Biochemist: The target is a DUF192 domain-containing protein from Rhodobacterales.

Target sequence: MSLKGDWGQADFSVEIADEPDERSLGLMNRPEMPQQAGMLFIYERPQSVSFWMRNTLIPLDMIFIDEDGQVQKVHENAVPLDETPIFGGADILAVLEINGGLASKLGIAEGTLVRHQDLPQDSAAWACE

Starting minibinder sequence: MDEEFEEFVRELEDAENMSQEELIALLKEQAEKNPDYASVFKFVLKMLEEGEMDVEEARALLLGFINR

A model of the two together, with the target as the first chain:
């Protein structure tokens, strides 16, 4: 999975959560995650998306992505075990979770373009080759 | 659990002009019926009562848990 913007480019090795059970489980109960790893949550269609940190042991950055592969919101350093809801937006197709603090360190912000083969390619601002 | 949450979601989707008072009553009921999501319902109740969130914002957040 690749991200690019005015800040540069970054690549992540992602696990896919594209079914309800996979999305609900997410990164729960993981004691650590490699700095180049992440999880890409994919929904069947653009929709309202809310996340929490239930049973999640590591801090995460949550990157909310629309159907065009554009980042709409970045929630930095979500707190481990905090069940306070995080609203990502109303027209979200995918969410990338990475280790907390990486989005700020890399400069990942709203307007960043993302590329992955499992995202819609026909509407993509940055399609796979 | 899923059955009770699905029933709640249907009520939210069908309630185009739900008042804040109606939403508060629904959330109080749901917090008792569905303890697995009680933390979410209680948070939204607090935000609505404190004026930090309006009905539309609360509805969107709650609907965002349908595919969790």
């Amino acid at each position: 999975m690749s991200l690019k913007g005015d800040w540069g480019q970054a690549d992540f090795s992602v696990e896919i959560a594209d079914e309800p059970d996979e999305r609900s489980l997410g990164l729960m109960n993981r004691p650590e995650m490699p700095q180049q790893a992440g999880m890409l949550f994919i929904y069947e269609r653009p929709q309202s998306v809310s996340f929490w940190m239930r049973n999640t042991l590591i801090p995460l950055d949550m990157i909310f992505i629309d159907e065009d592969g554009q980042v709409q919101k970045v929630h930095e350093n979500a707190v481990p075990l905090d069940e306070t809801p995080i609203f990502g937006g109303a027209d979200i197709l995918a969410v990338l979770e990475i280790n907390g603090g990486l989005a700020s360190k890399l400069g990942i912000a709203e307007g960043t373009l993302v590329r992955h083969q499992d995202l819609p390619q026909d509407s993509a601002a940055w399609a796979c080759e | 659990m899923d059955e009770e949450f699905e029933e709640f979601v249907r009520e939210l989707e069908d309630a185009e002009n739900m008042s804040q008072e109606e939403l508060i009553a629904l959330l109080k009921e749901q917090a008792e019926k569905n303890p697995d999501y009680a933390s979410v319902f209680k948070f939204v109740l607090k935000m609505l009562e404190e004026g930090e969130m309006d009905v539309e914002e609360a509805r969107a957040l709650l609907l965002g848990f349908i595919n969790r």

Structural biologist: Every structure and binding outcome here is a computational prediction, not a measurement.

Biochemist: The first trial mutates the binder with Phe43Tyr/Phe65Met/Ile66Lys. Phe43 rests on target Thr84 and Pro85, Phe65 on target Ser50, Trp52 and Pro85, and Ile66 has no steady contact. Does this favour or disfavour binding?

Structural biologist: It strongly favours predicted binding and becomes the working design. Binder Tyr43 keeps the same partners, Met65 keeps target Ser50 and Trp52 but loses Pro85, and Lys66 stays unengaged. These contacts don't explain the gain, and no single mutation can take the credit.

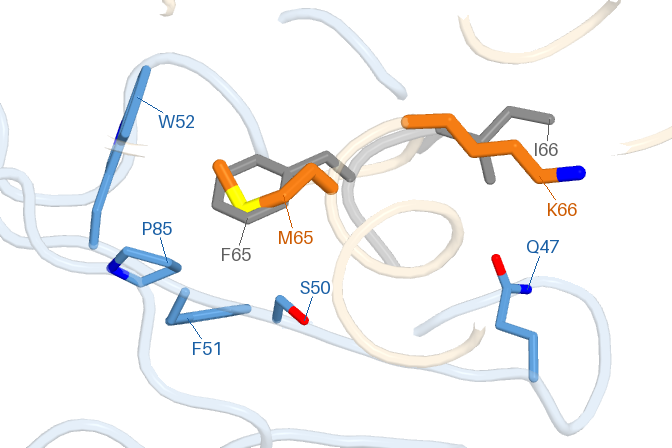
Phe65Met/Ile66Lys near target Ser50, Trp52 and Pro85, with old side chains gray, new ones orange and target residues blue. Each close-up shows one of several predicted models, with close polar atoms joined by dashes; the discussion ignores those that don't recur across predictions.

Biochemist: Binder Leu61 and Gly64 hydrogen-bond through their backbones to target Ser50. Leu61 also lies against target Pro85 and Phe87, while Asn67 meets target Tyr43 and Gln47. True or false: Leu61Gln/Gly64Thr/Asn67Phe would cost some binding.

Structural biologist: True, predicted binding falls sharply, with no reliable pose. Glycine has no side chain, so threonine may obstruct the close approach of the backbones.

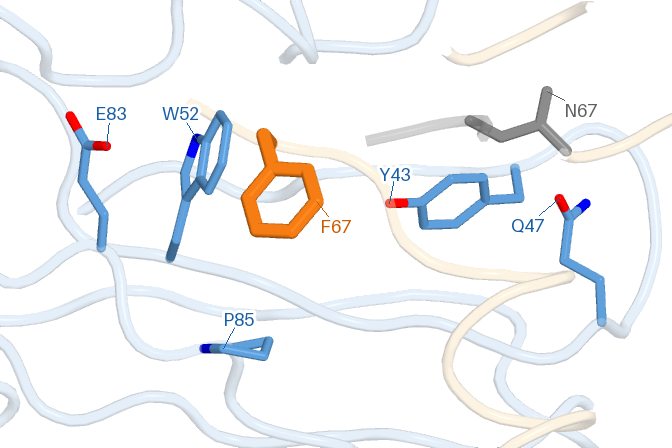
Asn67Phe, overlaid on the earlier pose, near target Tyr43 and Gln47.

Biochemist: Gly64Thr/Met65Ile/Asn67Glu changes the same glycine and asparagine, plus the methionine on target Ser50 and Trp52. Would that be a step backward?

Structural biologist: Yes, modelled binding worsens greatly, and the binder's placement is uncertain. Threonine is again a suspect, though branched isoleucine might also fit less well than flexible methionine.

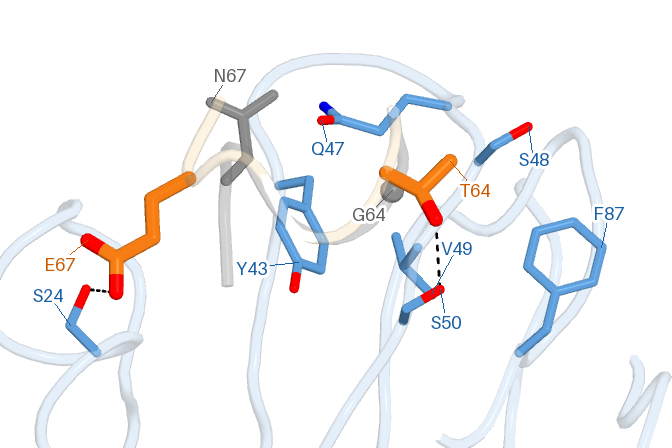
Gly64Thr/Asn67Glu beside target Tyr43, Gln47 and Ser50.

Biochemist: Binder Asp36 forms a salt bridge with target Arg54, Val40 touches target Trp52 and Pro85, and Gly64 bonds to target Ser50. How does Asp36Gln/Val40Ile/Gly64Leu affect binding?

Structural biologist: It heavily disfavours predicted binding, and no convincing complex emerges. Glutamine lacks the charge for a salt bridge, and the other mutations add bulk where space may be short.

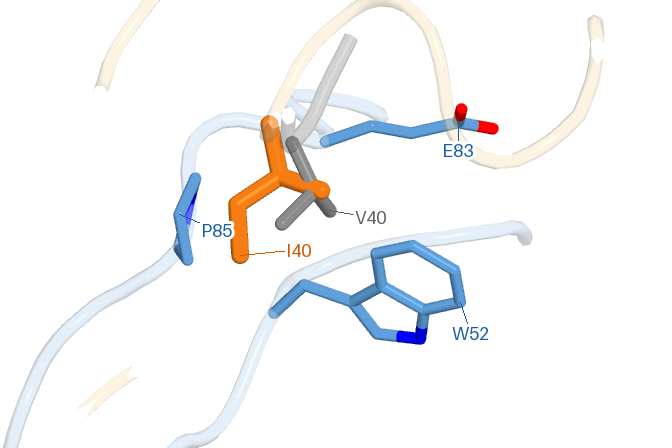
Val40Ile, overlaid on the earlier pose, near target Trp52 and Pro85.

Biochemist: Binder Ser39 hydrogen-bonds to target Glu83, and Leu61 covers target Pro85 and Phe87. The terminal Arg68 bonds to the target backbone at Arg23, Ser24 and Trp52, and lies against Phe51 and Trp52. True or false: Ser39Met/Leu61Glu/Arg68Tyr would cost binding.

Structural biologist: True, much of the computed binding is lost, along with any dependable pose. Glutamate probably suits that nonpolar patch poorly, and tyrosine may not reproduce arginine's hydrogen bonds.

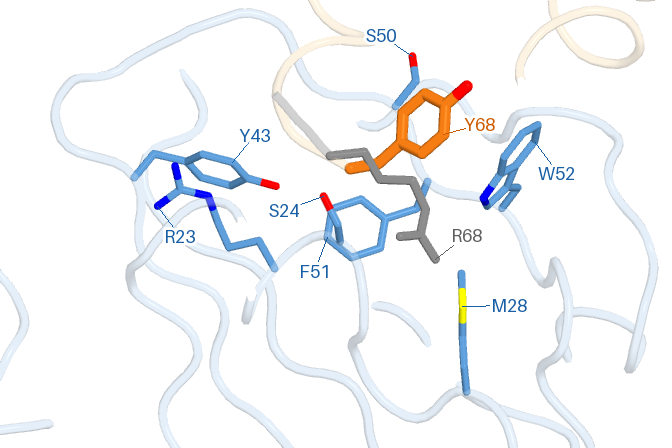
Arg68Tyr among target Arg23, Ser24, Phe51 and Trp52.

Biochemist: Binder Tyr37 leans on target Trp52, and binder Tyr43 on target Thr84 and Pro85. Would replacing them along with that leucine and arginine, in Tyr37Met/Tyr43Met/Leu61Ala/Arg68Ser, be a step backward?

Structural biologist: Yes, a large one in the prediction, which leaves the docking unresolved. Removing aromatic rings and shortening the other side chains plausibly strips away too much packing surface.

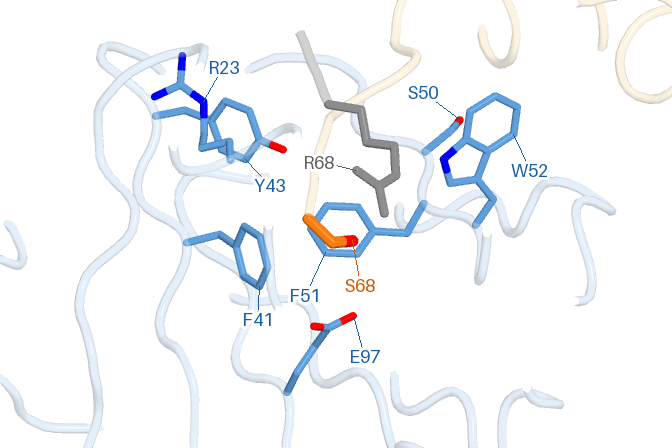
Arg68Ser, overlaid on the earlier pose, near target Arg23, Phe51 and Trp52.

Biochemist: Ser39Pro/Tyr43Leu/Leu61Phe/Arg68Lys alters residues touching target Glu83, Thr84, Phe87 and Phe51, respectively. Is binding favoured or disfavoured?

Structural biologist: Strongly disfavoured in the model, with no trustworthy contacts to inspect. Proline may disturb the binder's third helix, and lysine keeps arginine's charge without its flat, hydrogen-bonding guanidinium group.

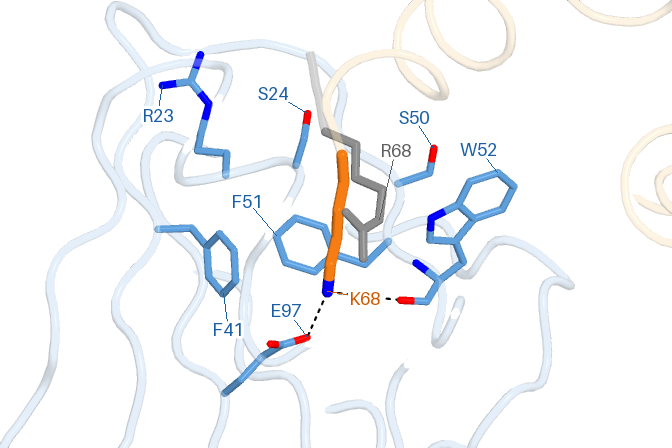
Arg68Lys beside target Ser24, Phe51 and Trp52.

Biochemist: Binder Tyr37 meets target Trp52, while Leu61 and Gly64 both hold target Ser50. True or false: Tyr37Phe/Leu61Trp/Gly64Tyr would sacrifice binding.

Structural biologist: True, expected binding drops steeply, and no clear arrangement appears. Large rings a helical turn apart could push the binder's fourth helix off the target strand.

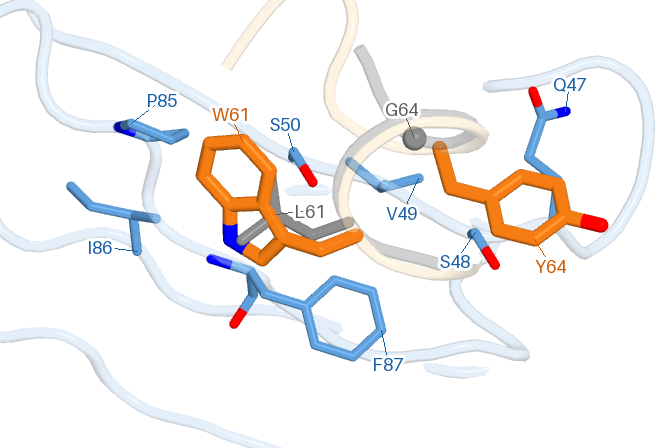
Leu61Trp/Gly64Tyr, overlaid on the earlier pose, near target Ser50, Pro85 and Phe87.

Biochemist: Would Ser39Tyr/Met65Glu/Asn67Ser set the binder back? The serine bonds to target Glu83, the methionine touches target Ser50 and Trp52, and the asparagine bonds to target Gln47.

Structural biologist: Yes, predicted binding is far worse, without a credible pose, even though binder Leu61 and Gly64 remain. Burying glutamate's charge against tryptophan is one possible cause.

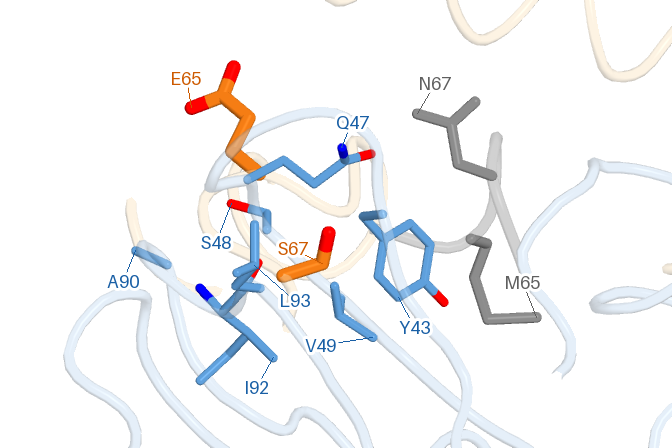
Met65Glu/Asn67Ser, overlaid on the earlier pose, with target Tyr43, Gln47 and Ser48.

Biochemist: Binder Asp2 has no steady partner, whereas Asp36, Ser39 and Ala60 meet target Arg54, Glu83 and Phe87, respectively. Does Asp2Ser/Asp36Glu/Ser39Ala/Ala60Leu favour or disfavour binding?

Structural biologist: It does neither in the prediction, so the working design stands. Ser2 remains unengaged, Glu36 preserves the salt bridge, and Ala39 touches target Glu83 without the hydrogen bond. Leu60 retains target Phe87 and bonds through its backbone to target Ser48. Small gains and losses may cancel.

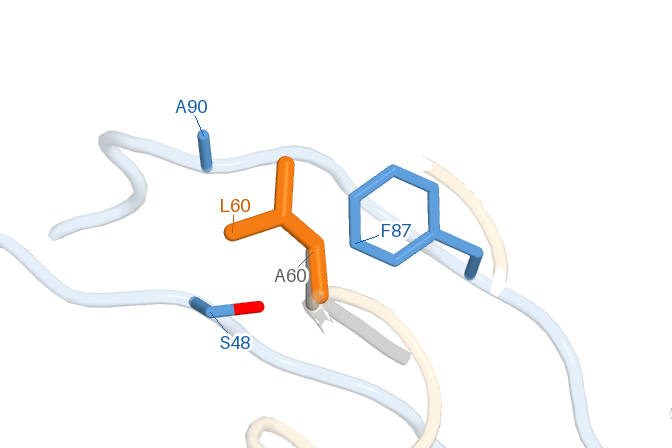
Ala60Leu beside target Ser48, Phe87 and Ala90.

Biochemist: Ser39Ala/Glu50Asn/Ala60Leu/Leu63Glu revisits the partners of target Glu83 and Phe87, while binder Glu50 and Leu63 lack steady contacts. True or false: it would cost binding.

Structural biologist: False; it gains predicted binding and becomes the working design. Ala39 rests on target Glu83, and Leu60 reaches target Phe87 and Ala90, its backbone bonding to target Ser48. Binder Met65 picks up target Pro85. Asn67 gains a bond to target Ser48's backbone but stops packing against target Tyr43, and Arg68 loses a backbone bond to target Ser24. Leucine may fill the space better, but the previous trial has it too, so the accompanying mutations probably matter.

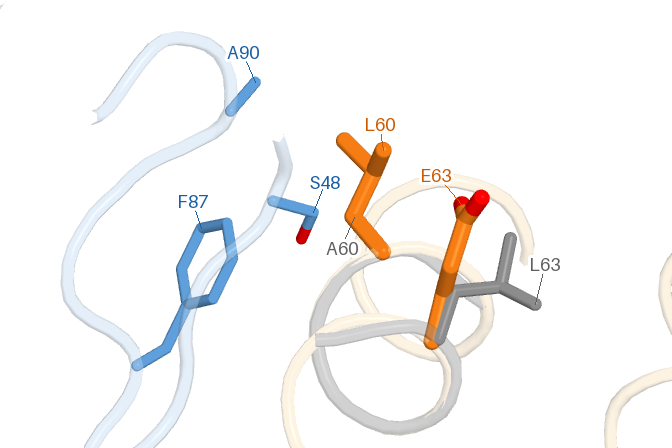
Ala60Leu/Leu63Glu with target Ser48, Phe87 and Ala90.

Biochemist: Asp36Tyr/Tyr43Trp/Leu61Phe/Gly64Ile replaces residues touching target Arg54, Thr84, Phe87 and Ser50, respectively. Is that a step backward?

Structural biologist: Yes, computed binding deteriorates badly, and the binder finds no definite position. Every side chain grows and the salt-bridging charge disappears, so crowding and lost attraction could both contribute.

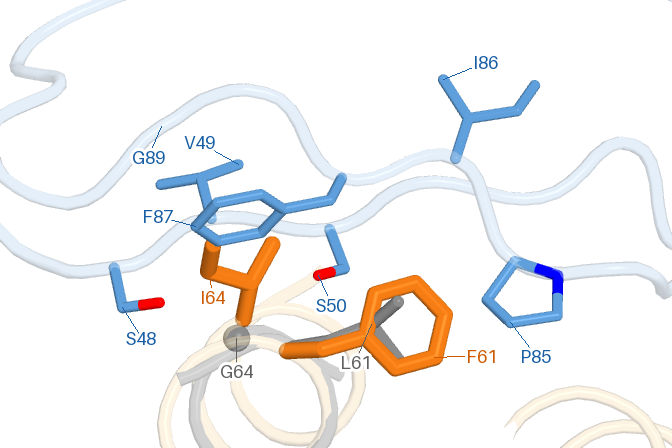
Leu61Phe/Gly64Ile, overlaid on the earlier pose, near target Ser50, Pro85 and Phe87.

Biochemist: Binder Val40 sits on target Trp52 and Pro85, Leu60 and Leu61 share target Phe87, and Asn67 bonds to target Tyr43, Gln47 and Ser48. Which way does Val40Ile/Leu60Glu/Leu61Tyr/Asn67Ser move binding?

Structural biologist: It greatly disfavours modelled binding, leaving the geometry in doubt. The phenylalanine ring probably prefers leucines to more polar neighbours, and serine may lack asparagine's reach.

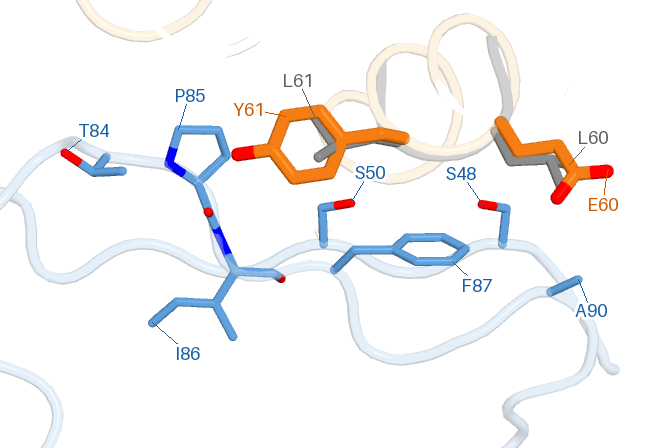
Leu60Glu/Leu61Tyr, overlaid on the earlier pose, near target Pro85, Phe87 and Ala90.

Biochemist: Binder Tyr37 and Arg68 both touch target Trp52, and Leu61 and Gly64 bond to target Ser50. True or false: Tyr37Phe/Leu61Val/Gly64Glu/Arg68Lys would weaken binding.

Structural biologist: True, the predicted loss is large, with no settled pose. The other mutations are fairly conservative, which casts suspicion on replacing glycine, although nothing isolates it.

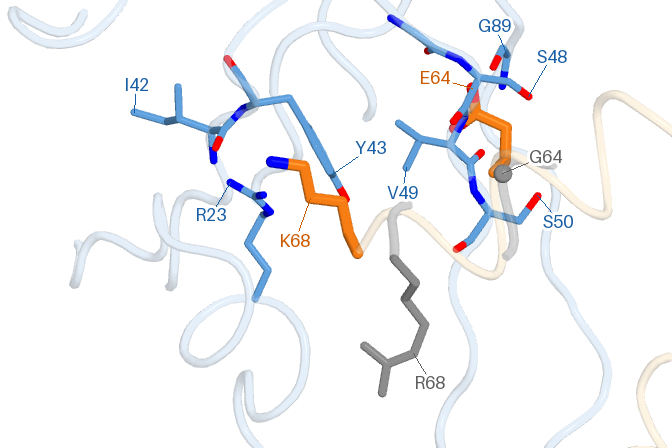
Gly64Glu/Arg68Lys, overlaid on the earlier pose, near target Arg23, Val49 and Ser50.

Biochemist: Binder Tyr43 and Met65 share target Pro85, while Met65 and Arg68 share target Trp52. Would Tyr43Leu/Met65Val/Arg68Leu be a setback?

Structural biologist: Yes, expected binding is much poorer, and the complex is ill defined. Hydrophobicity alone seems insufficient: these shorter side chains may miss their partners, and leucine cannot make arginine's side-chain bond to target Ser24.

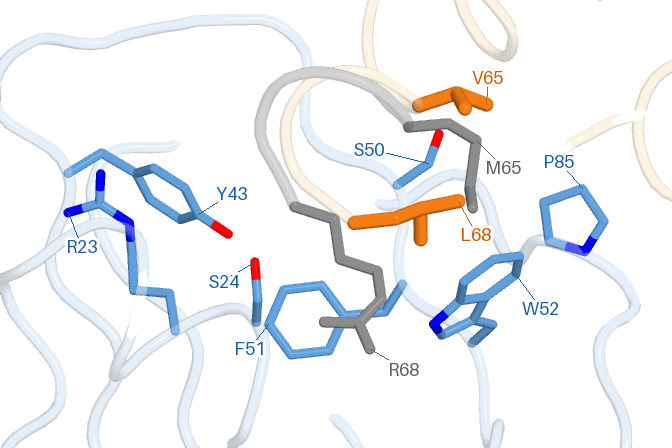
Met65Val/Arg68Leu among target Ser24, Phe51, Trp52 and Pro85.

Biochemist: Binder Ala39 touches target Glu83, Val40 and Leu61 meet target Pro85, and Arg68 lies along target Phe51 and Trp52. Does Ala39Val/Val40Glu/Leu61Met/Arg68Val help or hinder binding?

Structural biologist: It severely hinders predicted binding, and no pose is persuasive. A charge at the nonpolar valine site and the loss of arginine's reach are both plausible reasons.

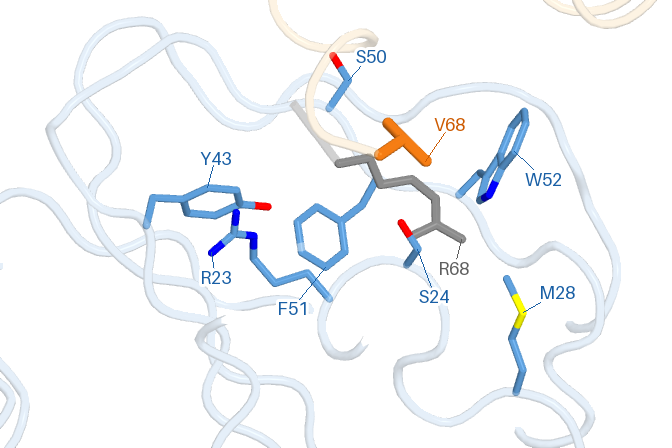
Arg68Val near target Ser24, Phe51 and Trp52.

Biochemist: In Val9Ile/Asn34Asp/Glu56Lys/Asn67Gln, only Asn67 starts with steady partners, target Tyr43, Gln47 and Ser48. True or false: this would cost binding.

Structural biologist: False; predicted binding is retained at about the same level, and the working design is unchanged. Gln67 only grazes target Arg23, while Met65 loses target Pro85 and Arg68 loses target Trp52. Asparagine's hydrogen bonds may therefore be dispensable, unless the other mutations compensate.

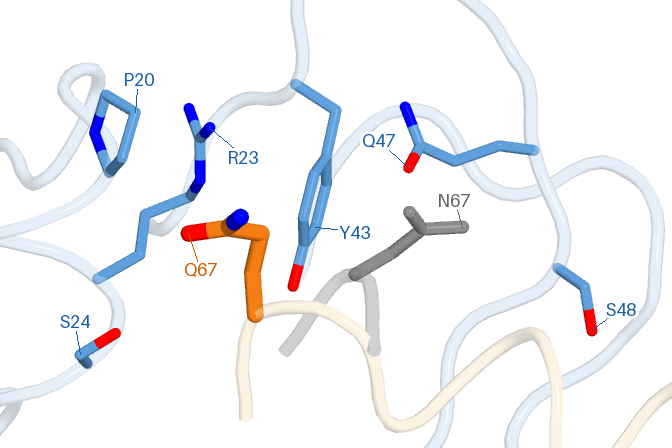
Asn67Gln with target Arg23, Tyr43, Gln47 and Ser48.

Biochemist: Asp36Ile/Tyr43Asn/Leu61Arg changes the salt-bridge partner of target Arg54 and residues covering target Thr84, Pro85 and Phe87. Would it be a step backward?

Structural biologist: Yes, modelled binding is far worse, though a pose survives. Ile36 keeps only the backbone bond to target Arg54. Asn43 hydrogen-bonds to target Thr84 but leaves Pro85, which binder Val44 now touches. Arg61 bonds to target Pro85's backbone but abandons Phe87, and Leu60 loses target Ser48 and Ala90. The new hydrogen bonds apparently cannot repay the lost packing and salt bridge.

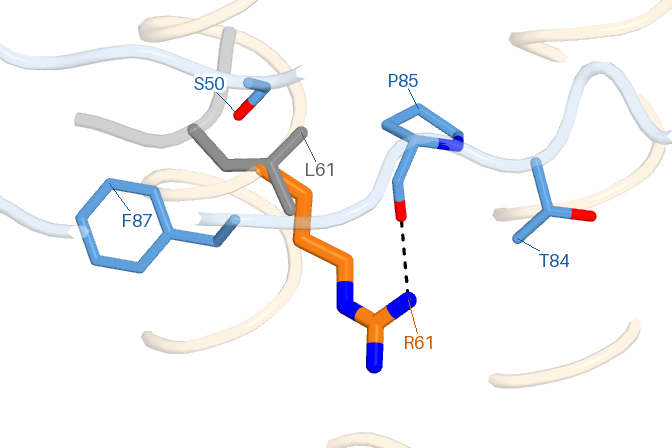
Leu61Arg beside target Ser50, Pro85 and Phe87.

Biochemist: Val40Leu/Leu60Gln/Gly64Val/Asn67Thr alters residues touching target Trp52, Phe87, Ser50 and Gln47, respectively. Is that favourable or unfavourable?

Structural biologist: Very unfavourable for computed binding, with no secure placement. Valine may block the backbone approach that glycine allows, and glutamine likely weakens the nonpolar packing.

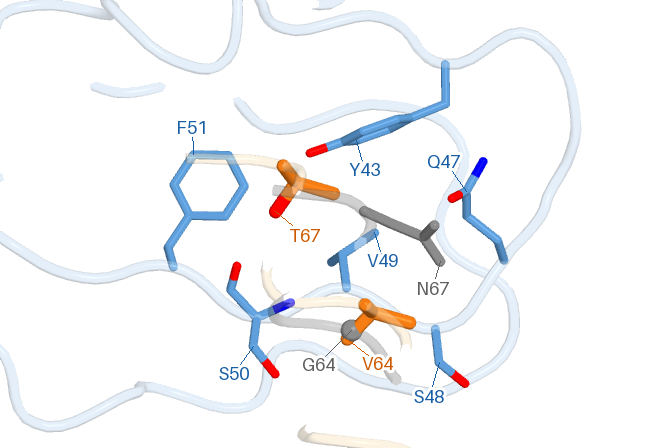
Gly64Val/Asn67Thr near target Tyr43, Gln47 and Ser50.

Biochemist: Which design is best overall?

Structural biologist: The one combining Phe43Tyr/Phe65Met/Ile66Lys with Ser39Ala/Glu50Asn/Ala60Leu/Leu63Glu. It is predicted to bind far better than the start, and its interface is modelled with confidence.

Final sequence: MDEEFEEFVRELEDAENMSQEELIALLKEQAEKNPDYAAVFKYVLKMLENGEMDVEEARLLLEGMKNR

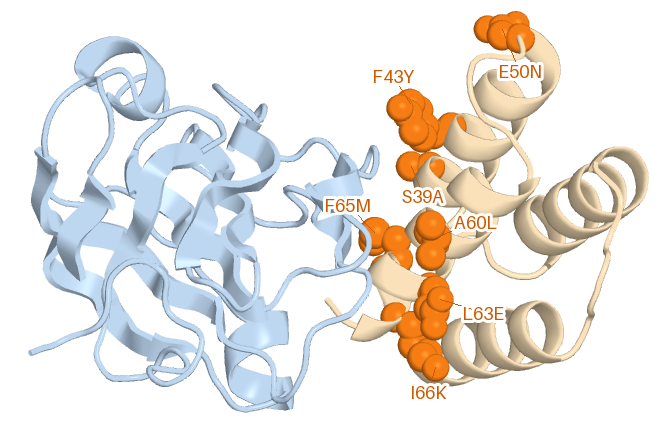
The whole final complex, with the target pale blue, the binder pale orange and side chains that differ from the start as orange spheres.

Biochemist: What does this target want from a binder?

Structural biologist: The predictions favour a fourth helix held close to target Ser50, with glycine at binder position 64 and leucine at 61 covering target Pro85 and Phe87. Every trial replacing either fares far worse, though mutations always come in groups, so individual roles are inferred.

Around these, the favoured binder offers fitted packing surfaces: Tyr37, Val40 and Met65 on target Trp52, Tyr43 on target Thr84 and Pro85, and leucine or alanine at 60 on target Phe87. It keeps an acidic residue at 36 for target Arg54, and arginine at 68 to reach target Ser24 and Phe51. Binder position 39 accepts serine or alanine, and 67 asparagine or glutamine.

The predictions argue against any side chain at binder position 64, resizing the leucine at 61, charges at 40, 60, 61 or 65, and trading nonpolar packing for extra hydrogen bonds.